Scientist: The target is a bacterial DUF5615 family PIN-like protein, possibly one domain of a longer chain, and the binder is a nanobody. Both are numbered straight along the chain, not by an antibody scheme.
Target sequence: MKLVVDESVDAGIVRALRLEGHEVLFVDEIAPGSPDVRVLAMAADHAAPLVTADKDFGELVFRQGKAHFGVLLLRLYGLREAEKAELVVSAMRSHGAEFPGAFSVLTPETLRIRPITTA
Starting binder, the first baseline: QVQLQESGGGLVQAGGSLRLSCAASGGTSSINVMGWFRQAPGKEREFVAASNLKTGDTYYADSVRGRFTISRDNAKNTVYLEMNSLKPEDTAVYYCAAYVRDYGGDDDDDGEFFWGQGTQVTVSS

Folding the sequences together gives this model.
Amino acid sequence: MKLVVDESVDAGIVRALRLEGHEVLFVDEIAPGSPDVRVLAMAADHAAPLVTADKDFGELVFRQGKAHFGVLLLRLYGLREAEKAELVVSAMRSHGAEFPGAFSVLTPETLRIRPITTA
Amino acid sequence: QVQLQESGGGLVQAGGSLRLSCAASGGTSSINVMGWFRQAPGKEREFVAASNLKTGDTYYADSVRGRFTISRDNAKNTVYLEMNSLKPEDTAVYYCAAYVRDYGGDDDDDGEFFWGQGTQVTVSS
């Protein structure tokens, strides 16, 4: 599936997602230094979830009410890059279609998916 | 205010086809993306397909790629979902969604989602 991945995500995770056949727009490659609001809008314009390790996207969504087409927040601190990649790839295999239109948080122990509520 | 009206749902046998429509009205020149989500009983809502109305790009969930086609009629502000080779696993309520964004300012403008009421698709085995 198509994903936008911001600069906070390890390059090894990007490579792993591409090897799985995902189309990854990596912000570091195409629009380095973009503000977080622009990154979020870019993902929405591509109908793609944003994959990020930057918790500031939680602030944008929940405190500032910014609309989004899906955020997968990675909370995988302390793991080796290969372990992080395995968890992210596994989450995409099992739940990838649920990430668009949801705010999701992946930890080593859990995956939480919070869909955008319908009006 | 954008309003979305779905139609075309129903009952079909496995292997069959359906075409869903979603007509948008109100403020429609501001719509960036239109698409489809679905929710089966007891499951989370999931993405199905979308089209960027400014660029013409299309996007599909892996589970429907090659079987479903999203298209649009710009004159009618309508998107279509042509669903072929339907499986019982495709049974769900299908929701149209629109993402609206103001192009006036990068850091001032939010997008906003608008949702239809949903249309039932049932695929019998």
Every structure and every verdict on binding here comes from computational prediction, not from an experiment.

Scientist: My supervisor asked me to check the first trial, so I would be grateful for your help: is the p.Arg101Ile+p.Gly111Leu version a better binder than the baseline?

Colleague: Both residues are in CDR3. In the baseline, Arg101 lies against the target's Ala41 and forms a salt bridge with its Asp45, while Gly111 only grazes the target's Ala67. The prediction is no, it's a poorer binder, so the baseline stays. The model finds no reliable placement for the variant, so there are no new contacts to read. One likely factor is that isoleucine has no positive charge to offer Asp45, though the two edits aren't separated.

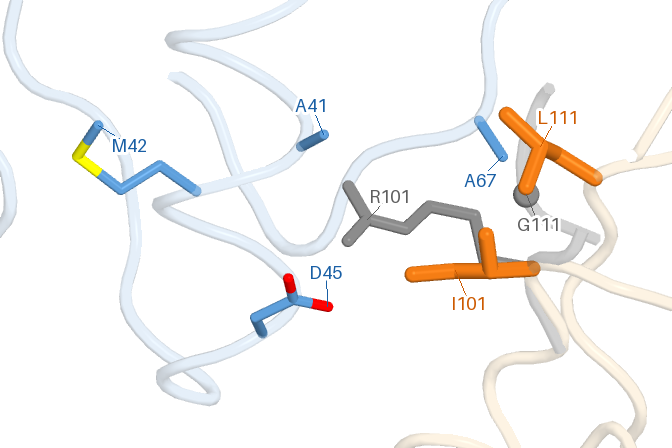
Close-up of p.Arg101Ile and p.Gly111Leu laid onto the earlier design's pose, with the old side chains gray, the new ones orange and target residues Ala41, Met42, Asp45 and Ala67 blue. In every panel, a dashed line is a polar contact in that particular model; some don't hold up in repeat predictions, and the text doesn't count them.

Scientist: Tighter or looser binding after p.Asn52Thr+p.Arg101Lys?

Colleague: Asn52, in CDR2, uses its side chain to hydrogen-bond the backbone of the target's Asp45. Arg101 is the salt-bridge partner of that same aspartate. Looser, by prediction, and the baseline is unchanged. Again the variant can't be placed with confidence. Lysine keeps the positive charge, so charge alone doesn't account for the result, and the pair leaves open which edit matters more.

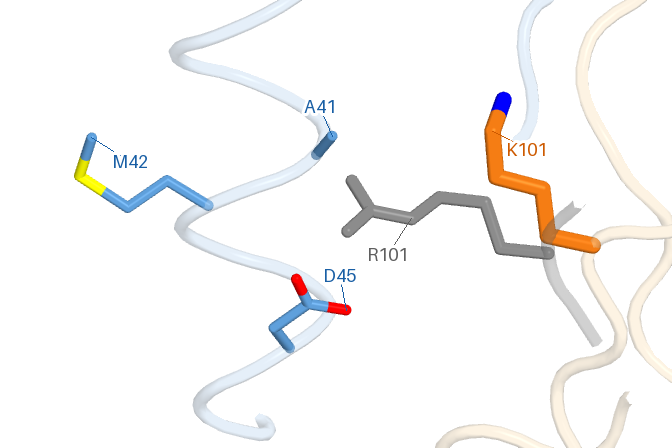
Close-up of p.Arg101Lys laid onto the earlier design's pose, with target residues Ala41, Met42 and Asp45.

Scientist: Does binding survive p.Asp106Ile+p.Glu112Phe+p.Phe113Tyr intact?

Colleague: All three are in CDR3. Asp106 has no steady contact and Glu112 just brushes the target's Ala67, but Phe113 nestles against the target's His68, Phe69 and Ile116. No, it is predicted to weaken, and none of the edits is kept. The model offers no trustworthy interface for the variant. Tyrosine would bring a polar hydroxyl to a largely nonpolar patch, which may contribute, but three edits moved at once.

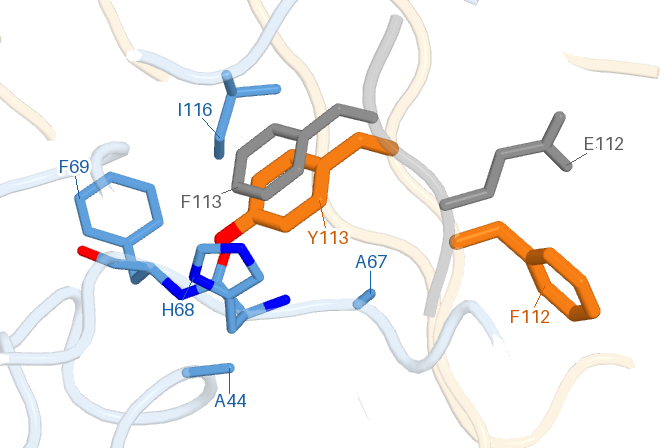
Close-up of p.Phe113Tyr and p.Glu112Phe, with target residues Ala44, Ala67, His68, Phe69 and Ile116.

Scientist: In a hypothetical where the baseline acquires p.Tyr59Phe+p.Asp110Ala+p.Phe113Pro, which direction would binding move?

Colleague: Tyr59, in CDR2, rests on the target's Lys2, His46 and Ala47. In CDR3, Asp110 forms a salt bridge with the target's Lys66, and Phe113 covers His68, Phe69 and Ile116. Downward, most likely, according to the prediction, so the baseline stands. The variant's pose is too uncertain to interpret. Proline has no aromatic ring to fill Phe113's place, which is a plausible part of the loss, but the trial can't assign blame.

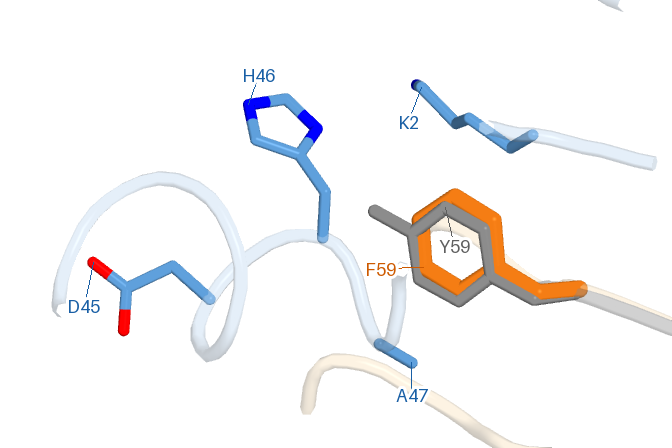
Close-up of p.Tyr59Phe laid onto the earlier design's pose, with target residues Lys2, Asp45, His46 and Ala47.

Scientist: Does p.Tyr59Leu+p.Asp106Tyr+p.Asp110Gly sacrifice binding strength?

Colleague: The starting contacts are the ones just described: Tyr59 on Lys2, His46 and Ala47, Asp110 paired with Lys66, and Asp106 touching nothing steadily. Yes, predicted strength is sacrificed, and the edits are dropped. No dependable pose emerges. Glycine can't supply the negative charge that faced Lys66, which may matter, though leucine's lack of a ring at 59 is tested in the same stroke.

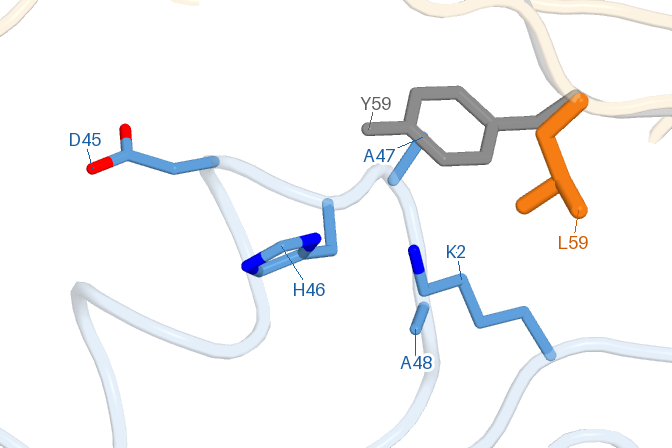
Close-up of p.Tyr59Leu laid onto the earlier design's pose, with target residues Lys2, Asp45, His46, Ala47 and Ala48.

Scientist: Same request from my supervisor: is the p.Tyr59Phe+p.Asp108Gly version a better binder than the baseline?

Colleague: Tyr59 has the same three neighbors as before, and Asp108, in CDR3, has no steady contact with the target. Yes, it's predicted to be the better binder, and it becomes the new baseline. Phe59 keeps its hold on Lys2, His46 and Ala47, and Gly108 still touches nothing steadily. This suggests the tyrosine hydroxyl isn't needed at 59, but the contacts don't show where the gain comes from.

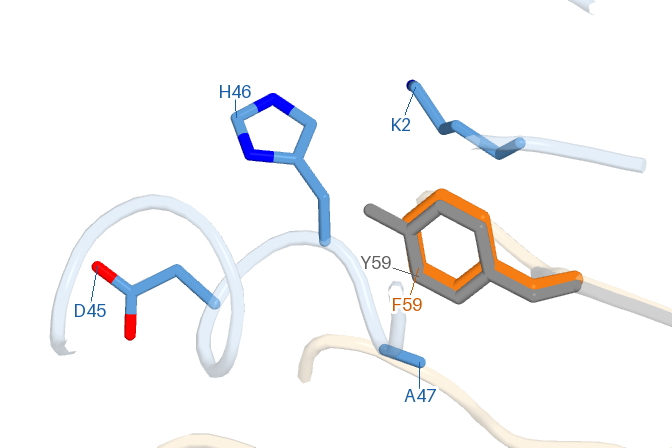
Close-up of p.Tyr59Phe, with target residues Lys2, Asp45, His46 and Ala47.

Scientist: From that new baseline, tighter or looser binding after p.Asn32Pro+p.Arg101Asn?

Colleague: Asn32, in CDR1, makes only slight contact with the target's Asp45. Arg101 lies against Ala41 and Asp45 and keeps its salt bridge to the latter. Much looser, the prediction says, and the baseline doesn't move. The variant has no reliable pose. Asparagine is polar but uncharged, so it can't replace the salt bridge; that is a reasonable inference, with proline at 32 as a second suspect.

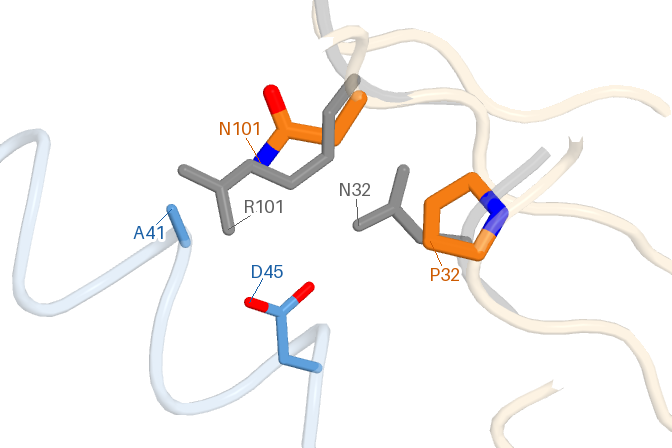
Close-up of p.Arg101Asn and p.Asn32Pro laid onto the earlier design's pose, with target residues Ala41 and Asp45.

Scientist: Does binding survive p.Asn52Thr intact when it is the only edit?

Colleague: Asn52 still hydrogen-bonds the backbone of the target's Asp45 through its side chain. No, it is predicted to weaken greatly, and Asn52 stays. There is no confident placement to inspect, but this time a single edit carries the whole effect. Threonine lacks asparagine's amide group, so it probably can't reproduce that hydrogen bond.

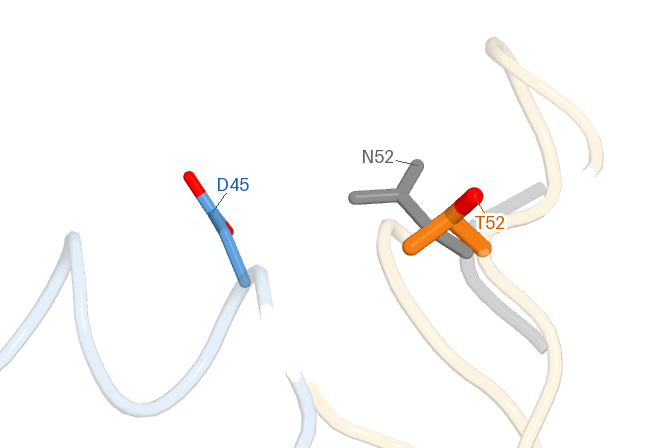
Close-up of p.Asn52Thr laid onto the earlier design's pose, with target residue Asp45.

Scientist: In a hypothetical where the baseline acquires p.Tyr99Phe, which direction would binding move?

Colleague: Tyr99, in CDR3, sits against the target's Ala44. Upward, most likely, and by a large predicted margin; Phe99 joins the baseline. It now reaches Ala44, Ala67 and His68. Elsewhere, Val33 gains Phe69, and Phe113 gains Gly101 and Ile116 but gives up His68. Arg45 loses its hydrogen bond to the backbone of Ile116. Removing a polar hydroxyl probably suits this alanine-lined surface.

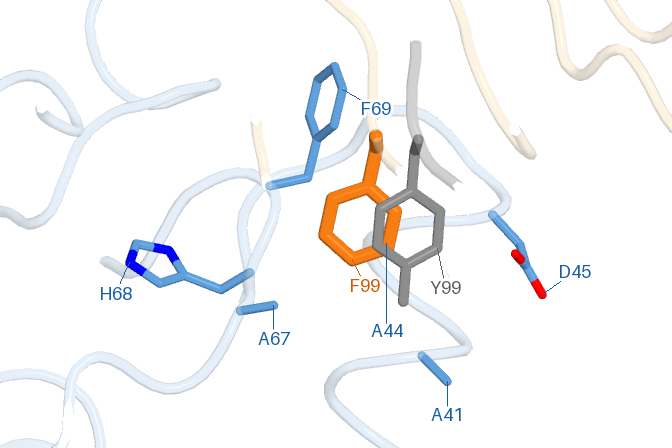
Close-up of p.Tyr99Phe, with target residues Ala41, Ala44, Asp45, Ala67, His68 and Phe69.

Scientist: Does p.Asp57Lys+p.Phe59Ser sacrifice binding strength?

Colleague: Both are in CDR2. Asp57 has no steady contact, while Phe59 covers the target's Lys2, His46 and Ala47. Yes, a great deal of strength is sacrificed in the prediction, and the baseline remains. The binder settles into a different pose, in which neither Lys57 nor Ser59 holds the target steadily. Serine is small and polar, so it likely can't stand in for the phenylalanine ring, but Lys57 changed too.

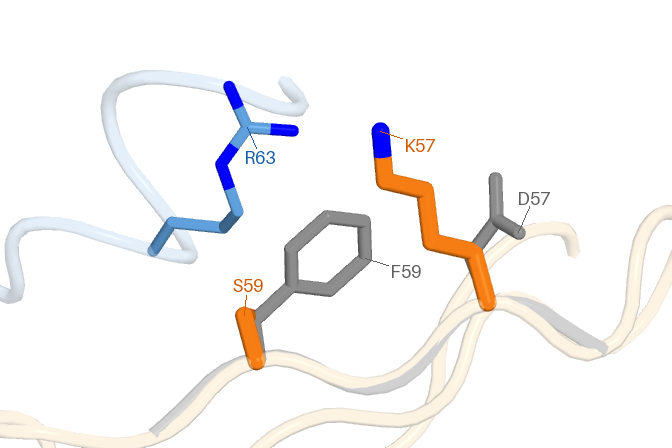
Close-up of p.Phe59Ser and p.Asp57Lys with the old binder laid onto the new pose, and target residue Arg63.

Scientist: Another one to check for my supervisor: is the p.Phe99Arg+p.Tyr103Ile+p.Gly108Ala version a better binder than the baseline?

Colleague: All three are in CDR3. Phe99 rests on the target's Ala44, Ala67 and His68, Tyr103 grazes Asp45, and Gly108 has no steady contact. No, it's predicted to be a far poorer binder, so nothing is carried forward. The pose can't be trusted. A charged arginine where a nonpolar ring sat against alanines is the likeliest problem, though the other two edits can't be cleared.

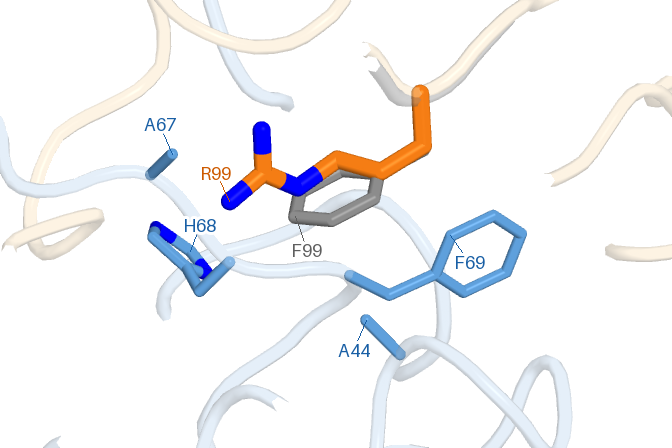
Close-up of p.Phe99Arg laid onto the earlier design's pose, with target residues Ala44, Ala67, His68 and Phe69.

Scientist: Tighter or looser binding after p.Asp57Lys alone?

Colleague: Asp57 makes no steady contact with the target in the baseline. Looser, and by a wide margin in the prediction; Asp57 stays for now. The model gives no confident pose for the variant. Since the old residue wasn't holding anything, the contacts don't explain so large a drop.

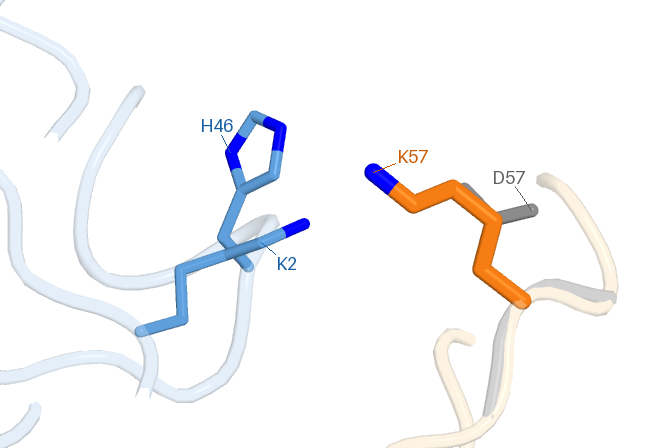
Close-up of p.Asp57Lys laid onto the earlier design's pose, with target residues Lys2 and His46.

Scientist: Does binding survive p.Asp107Glu+p.Glu112Phe intact?

Colleague: These CDR3 residues are both marginal: Asp107 skims the target's Val37, and Glu112 skims Ala67. Yes, intact, as far as the prediction can tell, with no clear gain, so the baseline is kept. Glu107 now leans on Pro35, and Phe112 touches Ala67 as lightly as before. Trp115 gains a backbone hydrogen bond to Thr118, while Phe113 loses Gly101. Those small exchanges may simply offset each other.

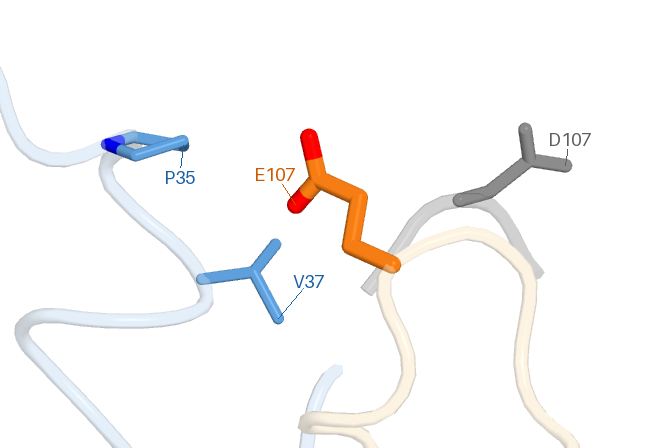
Close-up of p.Asp107Glu with the old binder laid onto the new pose, and target residues Pro35 and Val37.

Scientist: In a hypothetical where the baseline acquires p.Phe113Met+p.Phe114Pro, which direction would binding move?

Colleague: Phe113 packs against the target's Phe69, Gly101 and Ile116. Its CDR3 neighbor Phe114 lightly touches Thr118. Downward, most likely, and the predicted drop is large; both phenylalanines stay. Met113 keeps only Phe69, and Pro114 has no steady contact. Arg45 regains its bond to the backbone of Ile116, but Trp115 loses its own there, and Val33 loses Phe69. Methionine's lack of an aromatic ring is a likely contributor, not a proven one.

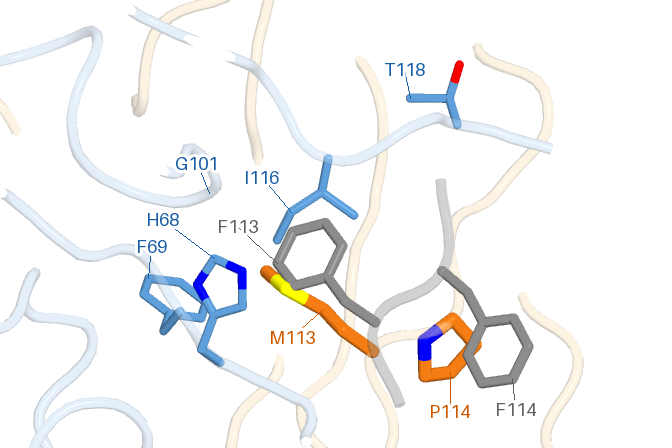
Close-up of p.Phe113Met and p.Phe114Pro, with target residues His68, Phe69, Gly101, Ile116 and Thr118.

Scientist: Does p.Asp57Lys+p.Asp107Glu+p.Asp110Tyr sacrifice binding strength?

Colleague: In this baseline Asp57 and Asp110 have no steady contacts; the salt bridge Asp110 made to Lys66 in the starting design is absent. Asp107 skims Val37. No, predicted strength improves, and all three edits enter the baseline. Tyr110 settles among the target's Val37, Leu40, Leu60 and Lys66. Glu107 still only skims Val37, Lys57 sits near the like-charged Lys2, and Asn32 loses its hydrogen bond to Asp45. Tyr110's large ring against nonpolar side chains is the likeliest source of the gain, but no trial isolates it.

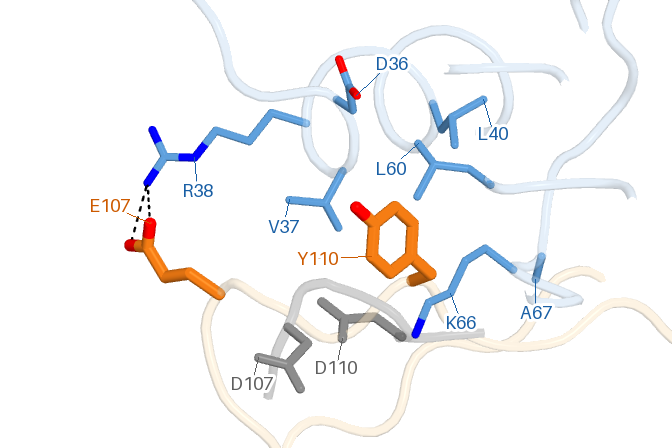
Close-up of p.Asp110Tyr and p.Asp107Glu, with target residues Asp36, Val37, Arg38, Leu40, Leu60, Lys66 and Ala67.

Scientist: And for my supervisor again: is the p.Gly108Phe version a better binder than the baseline?

Colleague: Gly108 has no steady contact with the target. No, they're predicted to be on par, so Gly108 is kept. Phe108 does no more than skim Val37, and Lys57 is no longer close to Lys2. A large ring with so little to rest on probably adds little.

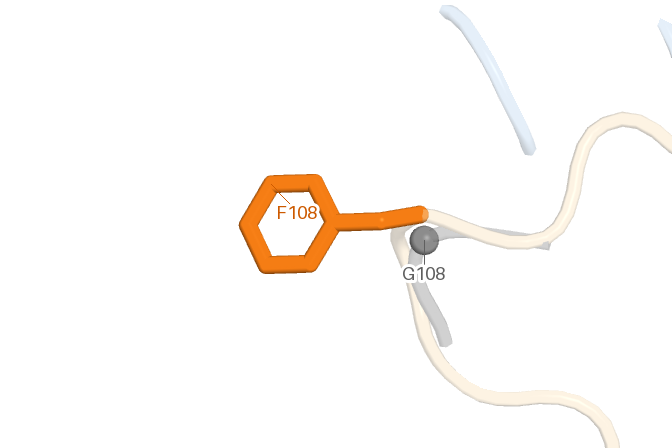
Close-up of p.Gly108Phe, with no target residue close enough to be drawn.

Scientist: Which design stands at the end?

Colleague: The baseline set by p.Asp57Lys+p.Asp107Glu+p.Asp110Tyr, which also carries p.Tyr59Phe, p.Asp108Gly and p.Tyr99Phe. It is predicted to bind far better than the starting design, with a confidently modelled interface.
Final binder: QVQLQESGGGLVQAGGSLRLSCAASGGTSSINVMGWFRQAPGKEREFVAASNLKTGKTFYADSVRGRFTISRDNAKNTVYLEMNSLKPEDTAVYYCAAFVRDYGGDEGDYGEFFWGQGTQVTVSS

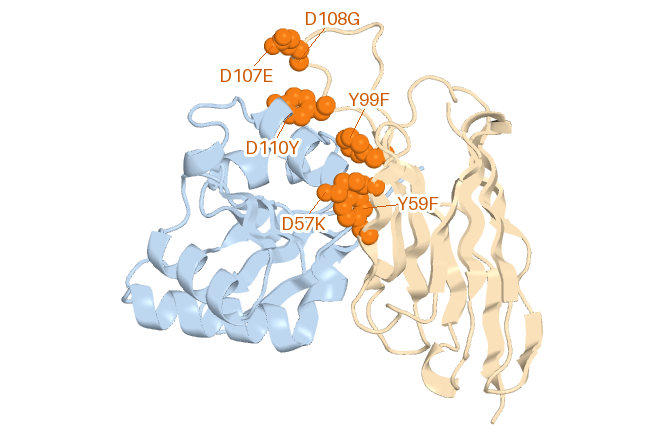
The whole final complex, with the target pale blue, the binder pale orange and the side chains that differ from the start shown as orange spheres.

Scientist: So what does this target want from a binder?

Colleague: The predictions favor nonpolar and aromatic side chains at the center. Position 99 gives the clearest lesson: phenylalanine beats tyrosine as a single edit, against Ala44, Ala67 and His68, and arginine there appears in a much poorer combination. Position 113 also favors phenylalanine, over Phe69, Gly101 and Ile116. Tyrosine, proline and methionine all appear in losing trials, though always with other edits.

At 59, keep an aromatic ring over Lys2, His46 and Ala47. Phenylalanine is in the best design, while leucine and serine appear only in combinations that lose. At 110, tyrosine looks promising beside Val37, Leu40 and Leu60, with the credit still shared.

Around Asp45, polarity matters. Asn52 should stay, since threonine alone costs a great deal. Arg101 is best left alone too: isoleucine, lysine and asparagine all sit in losing combinations. Its salt bridge isn't among the final design's contacts, though, where it rests on Ala41, so charge may not be its whole role.

Position 57 calls for caution. Lysine loses badly alone yet belongs to the best design, so its effect seems to depend on its companions. Position 108 tolerates either glycine or phenylalanine in the final setting, so it offers little to gain.

In short, the predictions favor rings over the nonpolar patches and Asn52 beside Asp45. They advise against putting charge at 99 or giving up the ring at 59 or 113.